Q: The target is a phosphoribosyltransferase domain-containing protein from Priestia. Its site is a mostly helical surface of aromatic and aliphatic side chains, with some charged and polar neighbours.

Target: MTKNRSLLHYNAFIKEWMNRFKFQGDYALLLSFKKEWLSLFYQHFKTCSLIIPIPLSAERHLERGFNQSEALASLLPRQIVSPLSRLHTEKQSQKNKQERLQEELFTFSSSRKLNNEEVLLIDDIYTTGATLYKASKVLKQNGAGLISAMTLARS

Starting minibinder: SAERLRQVAKLQRAFLAQYGKDKKKVREGVDLIRKYANPANAKRVQELADEVAKDPQKIVDFAVFVNQ

Predicted complex (target, then binder):
């Protein structure tokens, strides 16, 4: 991970505010920050040629009906691809003796391999970086060049 | 910090665009602000809560009461 920048820096209030209200109005919130989001992109990530949004979990998809990371990516003036799929709880529920809580979250599910493109990962919230790290690992294994990340918020 | 206050105000304006006509949601937003406000400001926060009940746009004035 070469660079990691977030537009918003959470405190406990902002985190709870975003969690309580975001599920009903997140698209309007994304539009309200569009100008700042583009500015952050051009300031730090203009050399990135390929945008990859983090895929939404099935649970989050049922709650929201749209992927916030895809919406954030769509605001940026670069090619967007979605080559990652989340590994589901079916593998978790079939696990017998494996006690690893941190199994691989992602698989590379695109027929298109990467060709050393400079990638920008997009996610809505950065917490520990585990999601971005796991996504980066899979992309590196499938031909990604330098990998950076831009998120709406971090804590 | 001034940047944090600007971010809170922008989040509250986005909240108003989505929920400003929903009195229950506006009240929930005020309650969350009260939860995080410095106790020394409790009376001023209550006075602003009364103003927000009459004019939801006033919720943006609460940004200063939320600790960094």
């Amino acid at each position: 991970m070469t660079k990691n920048r977030s537009l918003l820096h959470y405190n406990a209030f902002i985190k709870e505010w975003m969690n309580r209200f975001k599920f009903q109005g997140d698209y309007a919130l994304l539009l309200s920050f569009k100008k700042e989001w583009l500015s952050l992109f051009y300031q730090h990530f203009k050399t990135c040629s390929l945008i990859i949004p983090i895929p939404l979990s099935a649970e989050r998809h049922l709650e929201r009906g749209f992927n916030q990371s895809e919406a954030l990516a769509s605001l940026l003036p670069r090619q967007i691809v979605s080559p990652l799929s989340r590994l589901h709880t079916e593998k978790q529920s079939q696990k017998n003796k494996q006690e690893r809580l941190q199994e691989e979250l992602f698989t590379f599910s695109s027929s298109r391999k990467l060709n050393n493109e400079e990638v920008l990962l997009i996610d809505d919230i950065y917490t520990t970086g585990a999601t971005l790290y796991k996504a980066s690992k899979v992309l590196k294994q499938n031909g990604a060049g330098l990998i950076s990340a831009m998120t709406l918020a971090r804590s | 910090s001034a940047e944090r206050l600007r971010q809170v105000a922008k989040l509250q304006r986005a909240f108003l665009a989505q929920y400003g006509k929903d009195k229950k949601k506006v009240r929930e937003g005020v309650d969350l602000i009260r939860k995080y406000a410095n106790p020394a400001n409790a009376k001023r926060v209550q006075e602003l809560a009364d103003e927000v009940a009459k004019d939801p746009q006033k919720i943006v004035d609460f940004a200063v009461f939320v600790n960094q």

How should I read each step?

A: All structures and changes in binding are computed, with none measured. Each step mutates the binder and is compared with the parent, the best design so far.

Q: The first step is K to N at position 10 and L to R at 11. K10 touches target F33 and pairs with E36; L11 sits against target I14, M18, L29 and F33. Would predicted binding be weaker?

A: Yes, weaker. No reliable pose emerges, but arginine probably puts a charge into a hydrophobic patch.

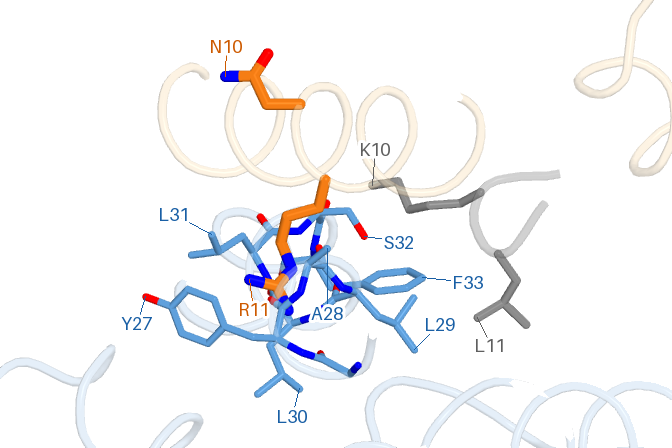
K to N at 10 and L to R at 11 are overlaid on the parent's pose near target L29 and F33, with old side chains gray, new ones orange and target residues blue. Only one of the repeated predictions is pictured each time, with dashes for its possible hydrogen bonds; the text counts only contacts that most of the models share.

Q: Next come Q to Y at position 7, Y to W at 36 and N to T at 67. Q7 touches target L8 and hydrogen-bonds to the target backbone; Y36 covers target A12 and F13 and hydrogen-bonds to E16; N67 grazes target N11. What is the expected outcome?

A: Likely much impaired. The pose is uncertain, though tryptophan lacks the hydroxyl that probably holds target E16.

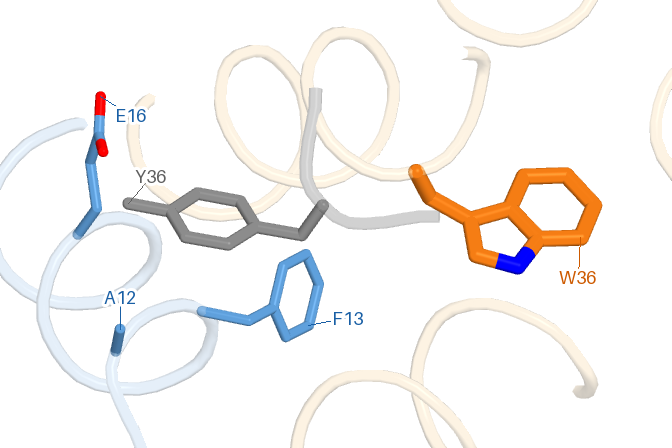
Y to W at 36 is overlaid on the parent's pose beside target A12, F13 and E16.

Q: Take L to T at position 32, Y to L at 36 and Q to L at 68. L32 contacts target F13, E16 and W17, Y36 bonds to target E16, and Q68 brushes target N11. Does predicted binding drop?

A: Yes, sharply. The binder cannot be placed confidently; shrinking two helix 2 side chains may uncover target F13.

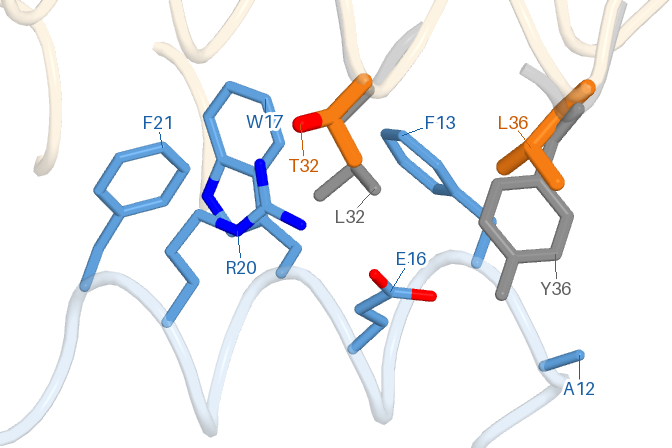
L to T at 32 and Y to L at 36 are overlaid on the parent's pose near target F13, E16 and W17.

Q: Now K to L at position 10 and I to A at 59. K10 pairs with target E36, and I59 hardly reaches target W17. Is modelled binding stronger or weaker?

A: Weaker, with no dependable pose. Losing the charge or loosening the binder's own packing could be responsible.

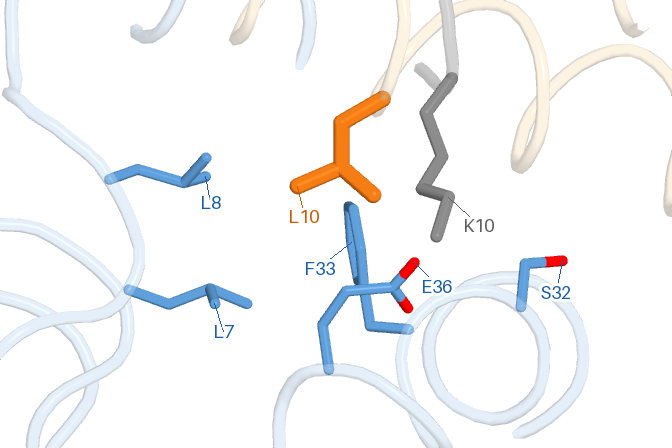
K to L at 10 appears with target S32, F33 and E36.

Q: Consider E to M at position 28, which rests on target F21, and Y to L at 36, which meets target A12, F13 and E16. Would predicted binding be weaker?

A: Yes, far weaker, and the pose is unresolved. Every replacement of Y36 has fared badly, suggesting its ring and hydroxyl matter, though none is isolated.

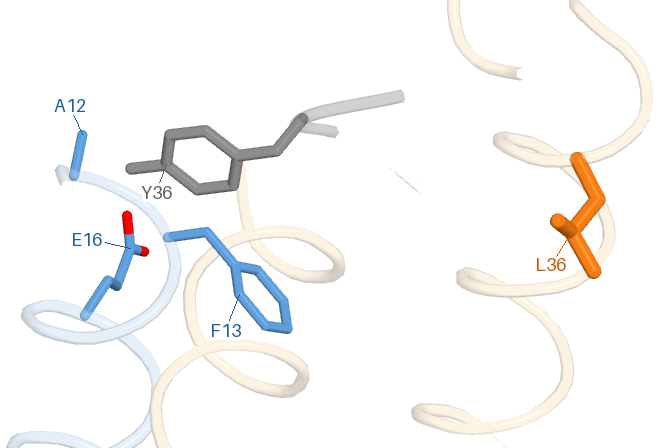
Y to L at 36 is overlaid on the parent's pose beside target A12, F13 and E16.

Q: What is expected from Q to K at position 18 and L to I at 32? Q18 hydrogen-bonds to the backbone of target Q24; L32 lies on target F13, E16 and W17.

A: Likely improved binding, and this becomes the parent. K18 lies against target F23 and forms a salt bridge with D26, while I32 keeps leucine's contacts and adds target R20 and F21. Either the charge pairing or the broader packing could explain the gain.

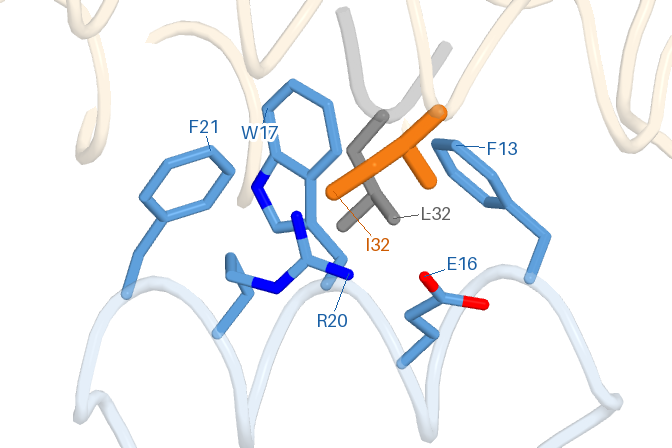
L to I at 32 appears among target F13, E16, W17, R20 and F21.

Q: Judge Q to L at position 7, A to V at 14 and G to A at 29. Q7 touches target L8; A14 only skims target F23 and L29, as G29 does target W17 and F21. Does predicted binding drop?

A: No, it climbs greatly, and all three mutations carry forward. Binder L7 nestles among target L8, Y10, I14 and F33, V14 meets target F23, and A29 meets target W17 and F21. Binder K10 trades its salt bridge for a hydrogen bond to target S32. Filling hydrophobic gaps probably helps, and alanine may steady helix 2, but the credit cannot be divided.

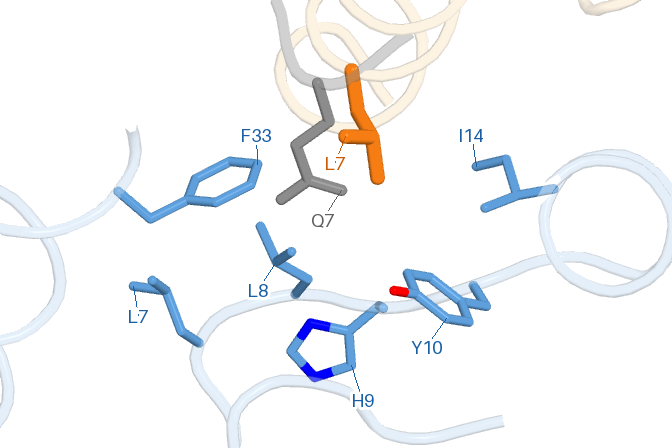
Q to L at 7 appears among target L8, Y10, I14 and F33.

Q: Next are R to Q at position 4, L to Q at 7 and N to M at 67. R4 lies along target N11 and I14, L7 fills its hydrophobic patch, and N67 now hydrogen-bonds to target N11. Stronger or weaker, as modelled?

A: Weaker. Both glutamines hydrogen-bond to the target backbone, but Q7 loses packing against target Y10, I14 and F33, and M67 loses the bond to target N11. The new bonds apparently do not repay those losses.

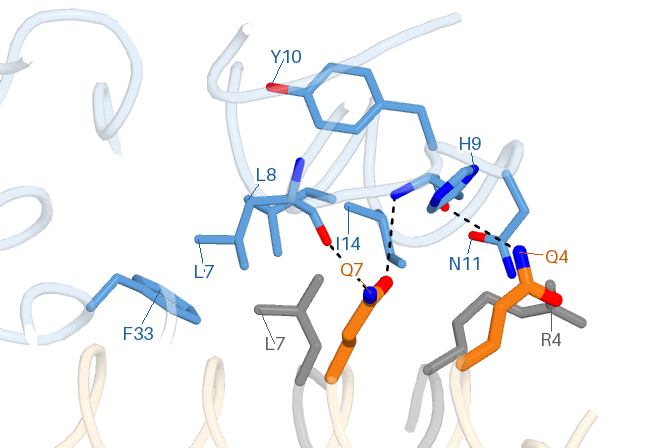
R to Q at 4 and L to Q at 7 appear near target L8, H9 and I14.

Q: Take I to T at position 33, which leans on target F13 and W17, and N to D at 67, which contacts target N11 and F13. Would predicted binding be weaker?

A: Yes, much weaker. T33 scarcely reaches either ring, and D67 has no lasting target contact. Small, polar threonine probably suits this aromatic surface poorly.

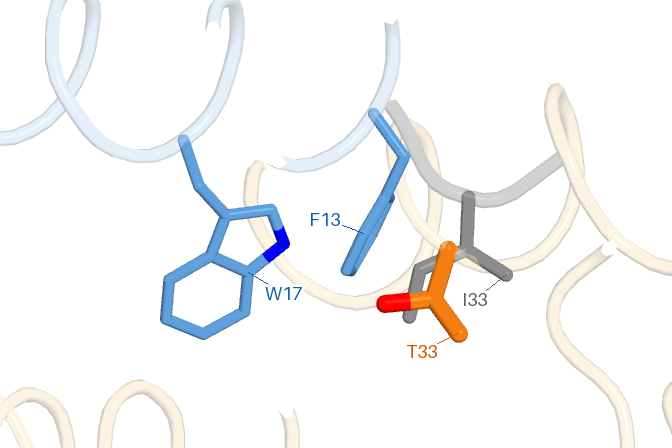
I to T at 33 appears beside target F13 and W17.

Q: Now L to F at position 7, F to M at 15 and I to V at 32. L7 reaches target L8, Y10, I14 and F33; F15, target W17 and F21; I32, target F13, E16, R20 and F21. What is expected?

A: Likely much impaired binding. F7 loses target Y10, and neither M15 nor V32 holds target F21. Uncovering that ring may be costly.

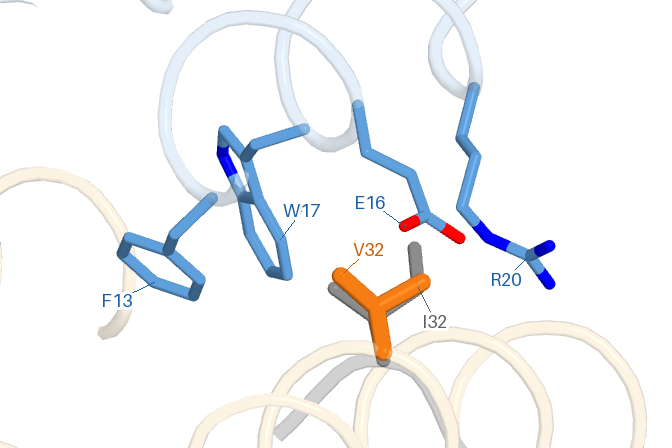
I to V at 32 appears near target F13, E16, W17 and R20, with the parent laid onto the new pose.

Q: Judge V to K at position 14, F to M at 15 and K to R at 35. V14 touches target F23, F15 spans target W17 and F21, and K35 pairs with target E16. Does modelled binding drop?

A: Yes, steeply. No trustworthy pose results; adding charge and removing a ring beside the target's aromatics are plausible causes.

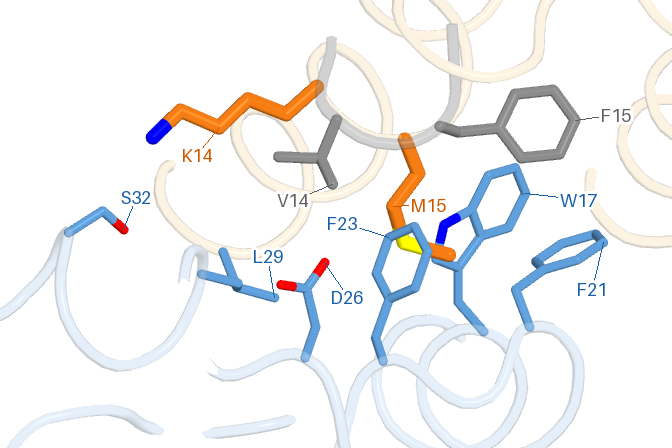
V to K at 14 and F to M at 15 are overlaid on the parent's pose near target W17, F21 and F23.

Q: Consider K to F at position 10, which contacts target S32 and F33, and I to L at 32, which extends to target R20 and F21. Is predicted binding stronger or weaker?

A: Far weaker. F10 lies on target A28, L29 and S32 without the hydrogen bond, L32 loses target R20 and F21, and binder K18 loses its salt bridge. Isoleucine's branching may fit better, though its effect is not isolated.

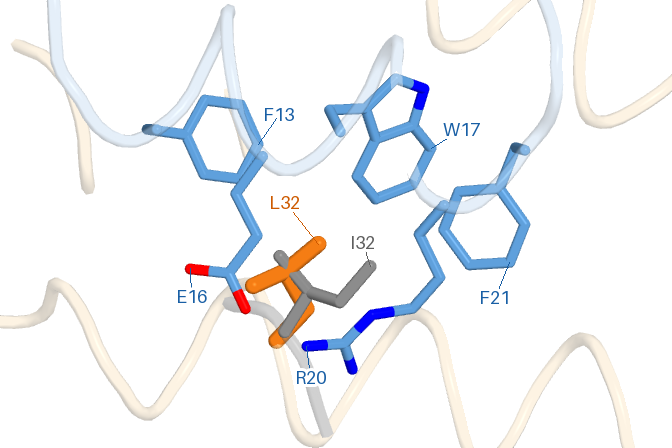
I to L at 32 appears among target F13, W17, R20 and F21.

Q: Next are V to I at position 14, I to L at 33 and A to Y at 63. V14 meets target F23, I33 meets target F13 and W17, and A63 grazes target F13. Would predicted binding be weaker?

A: Yes, by a wide margin. Binder I14 shifts to target L29 and S32, L33 loses target W17, and Y63 contacts target F13. Binder R4 also loses its packing, so the altered shapes may displace the interface.

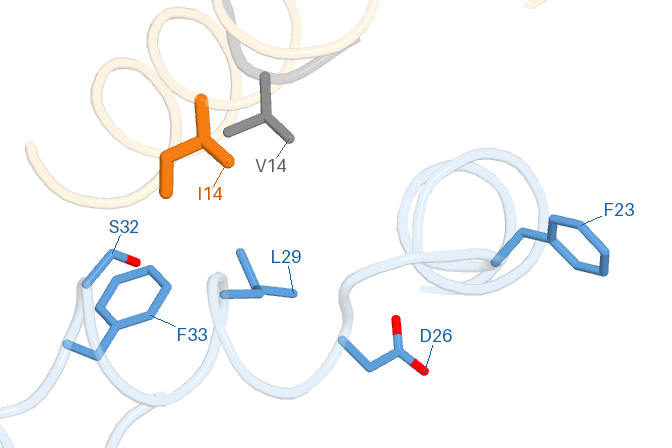
V to I at 14 appears near target F23, L29 and S32.

Q: What is expected from L to I at position 7, L to V at 11 and F to M at 15? These line helix 1, covering the target from L8 through I14 and M18 to W17 and F21.

A: Likely much impaired binding, without a clear pose. Staying hydrophobic seems insufficient; reach and shape probably count too.

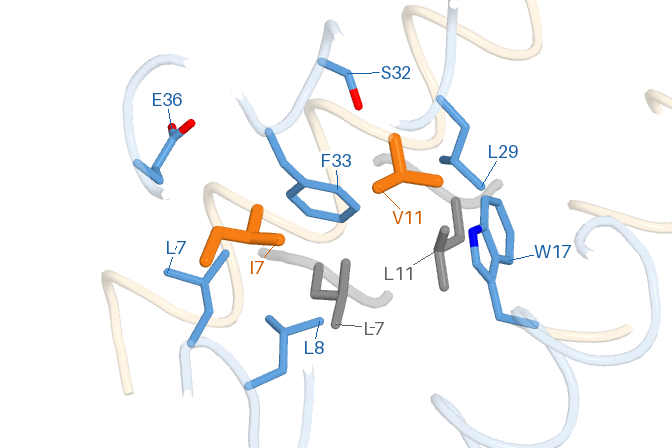
L to I at 7 and L to V at 11 appear near target L8, W17, L29 and F33.

Q: Judge R to M at position 4, which lies along target N11 and I14, and E to K at 28, which pairs with target R20. Does predicted binding drop?

A: Yes, heavily. The new contacts are uncertain, but lysine could repel target R20.

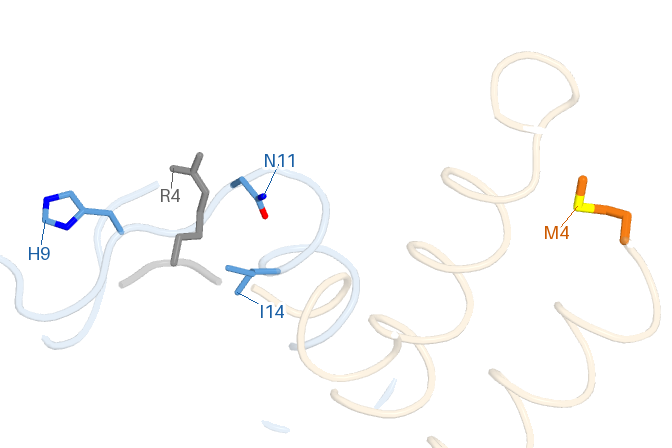
R to M at 4 is overlaid on the parent's pose near target H9, N11 and I14.

Q: Now V to T at position 14, K to R at 18 and A to V at 29. V14 and K18 touch target F23, K18 pairs with target D26, and A29 meets target W17 and F21. Stronger or weaker, as modelled?

A: Much weaker. R18 keeps the salt bridge, but neither it nor T14 holds target F23. V29 keeps alanine's contacts, yet its bulk may be why binder Y19 and K25 leave target F21.

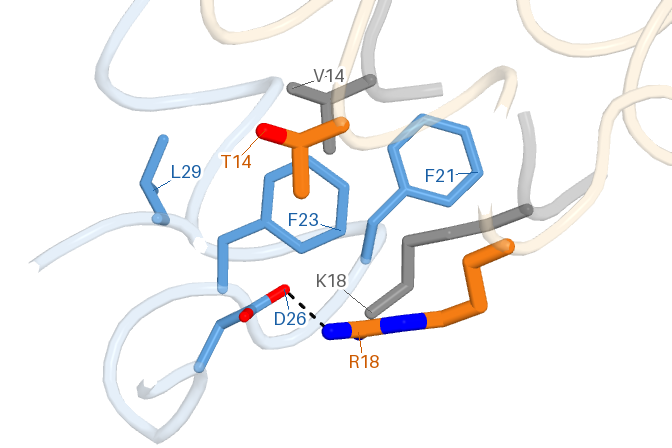
V to T at 14 and K to R at 18 appear near target F23, D26 and L29.

Q: Take K to F at position 10, which bonds to target S32, and E to D at 28, which pairs with target R20. Would predicted binding be weaker?

A: Yes, far weaker. F10 touches target L29, S32 and F33 but loses the hydrogen bond. D28 merely brushes target F21 and seems too short for the salt bridge.

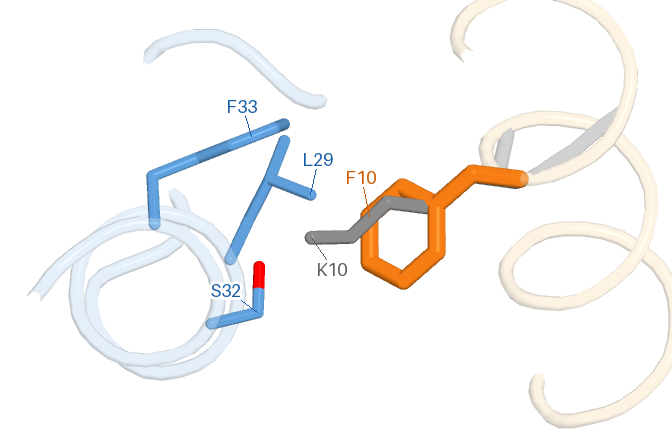
K to F at 10 appears beside target L29, S32 and F33.

Q: Consider K to E at position 10, K to R at 18 and E to I at 28, whose polar partners are target S32, D26 and R20 respectively. What is expected?

A: Likely much impaired binding. E10 hardly contacts the target, and I28 swaps the salt bridge for packing against target F21. R18 retains lysine's contacts, so the other mutations are likelier causes.

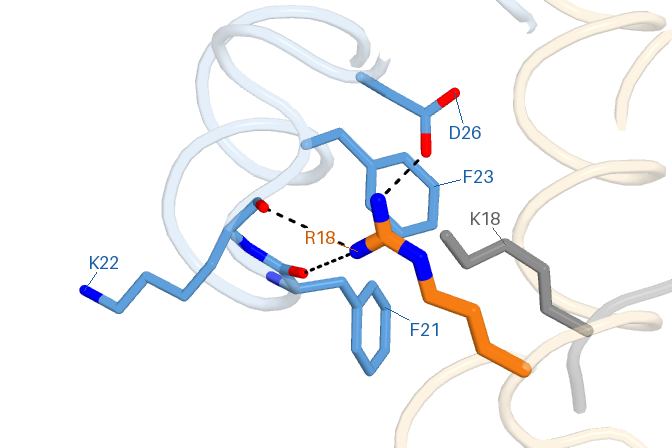
K to R at 18 appears near target F23 and D26.

Q: Which design is best overall?

A: The one from step seven, predicted to bind far better than the start. It carries Q to L at position 7, A to V at 14, Q to K at 18, G to A at 29 and L to I at 32.

Final sequence: SAERLRLVAKLQRVFLAKYGKDKKKVREAVDIIRKYANPANAKRVQELADEVAKDPQKIVDFAVFVNQ

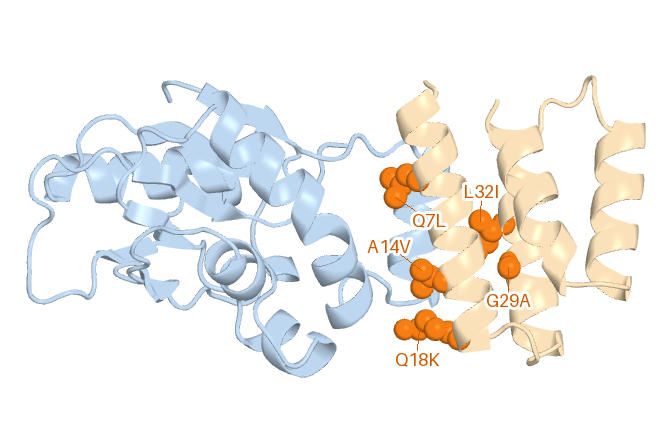
The final complex shows the target in pale blue and the binder in pale orange, with side chains that differ from the start as orange spheres.

Q: What does this target want from a binder?

A: The predictions favor closely fitted hydrophobic side chains: binder L7, L11, V14 and F15 on helix 1, and small A29 with branched I32 and I33 on helix 2. Around them, they favor binder K18 opposite target D26, E28 opposite target R20, K35 and Y36 at target E16, and hydrogen bonds from K10 and N67 to target S32 and N11.

Since the mutations come in groups, each preference is an inference. The predictions argue against polar residues in the hydrophobic patch, replacing the rings at 15 and 36, breaking the surrounding polar pairs, and assuming that similar hydrophobic side chains are interchangeable.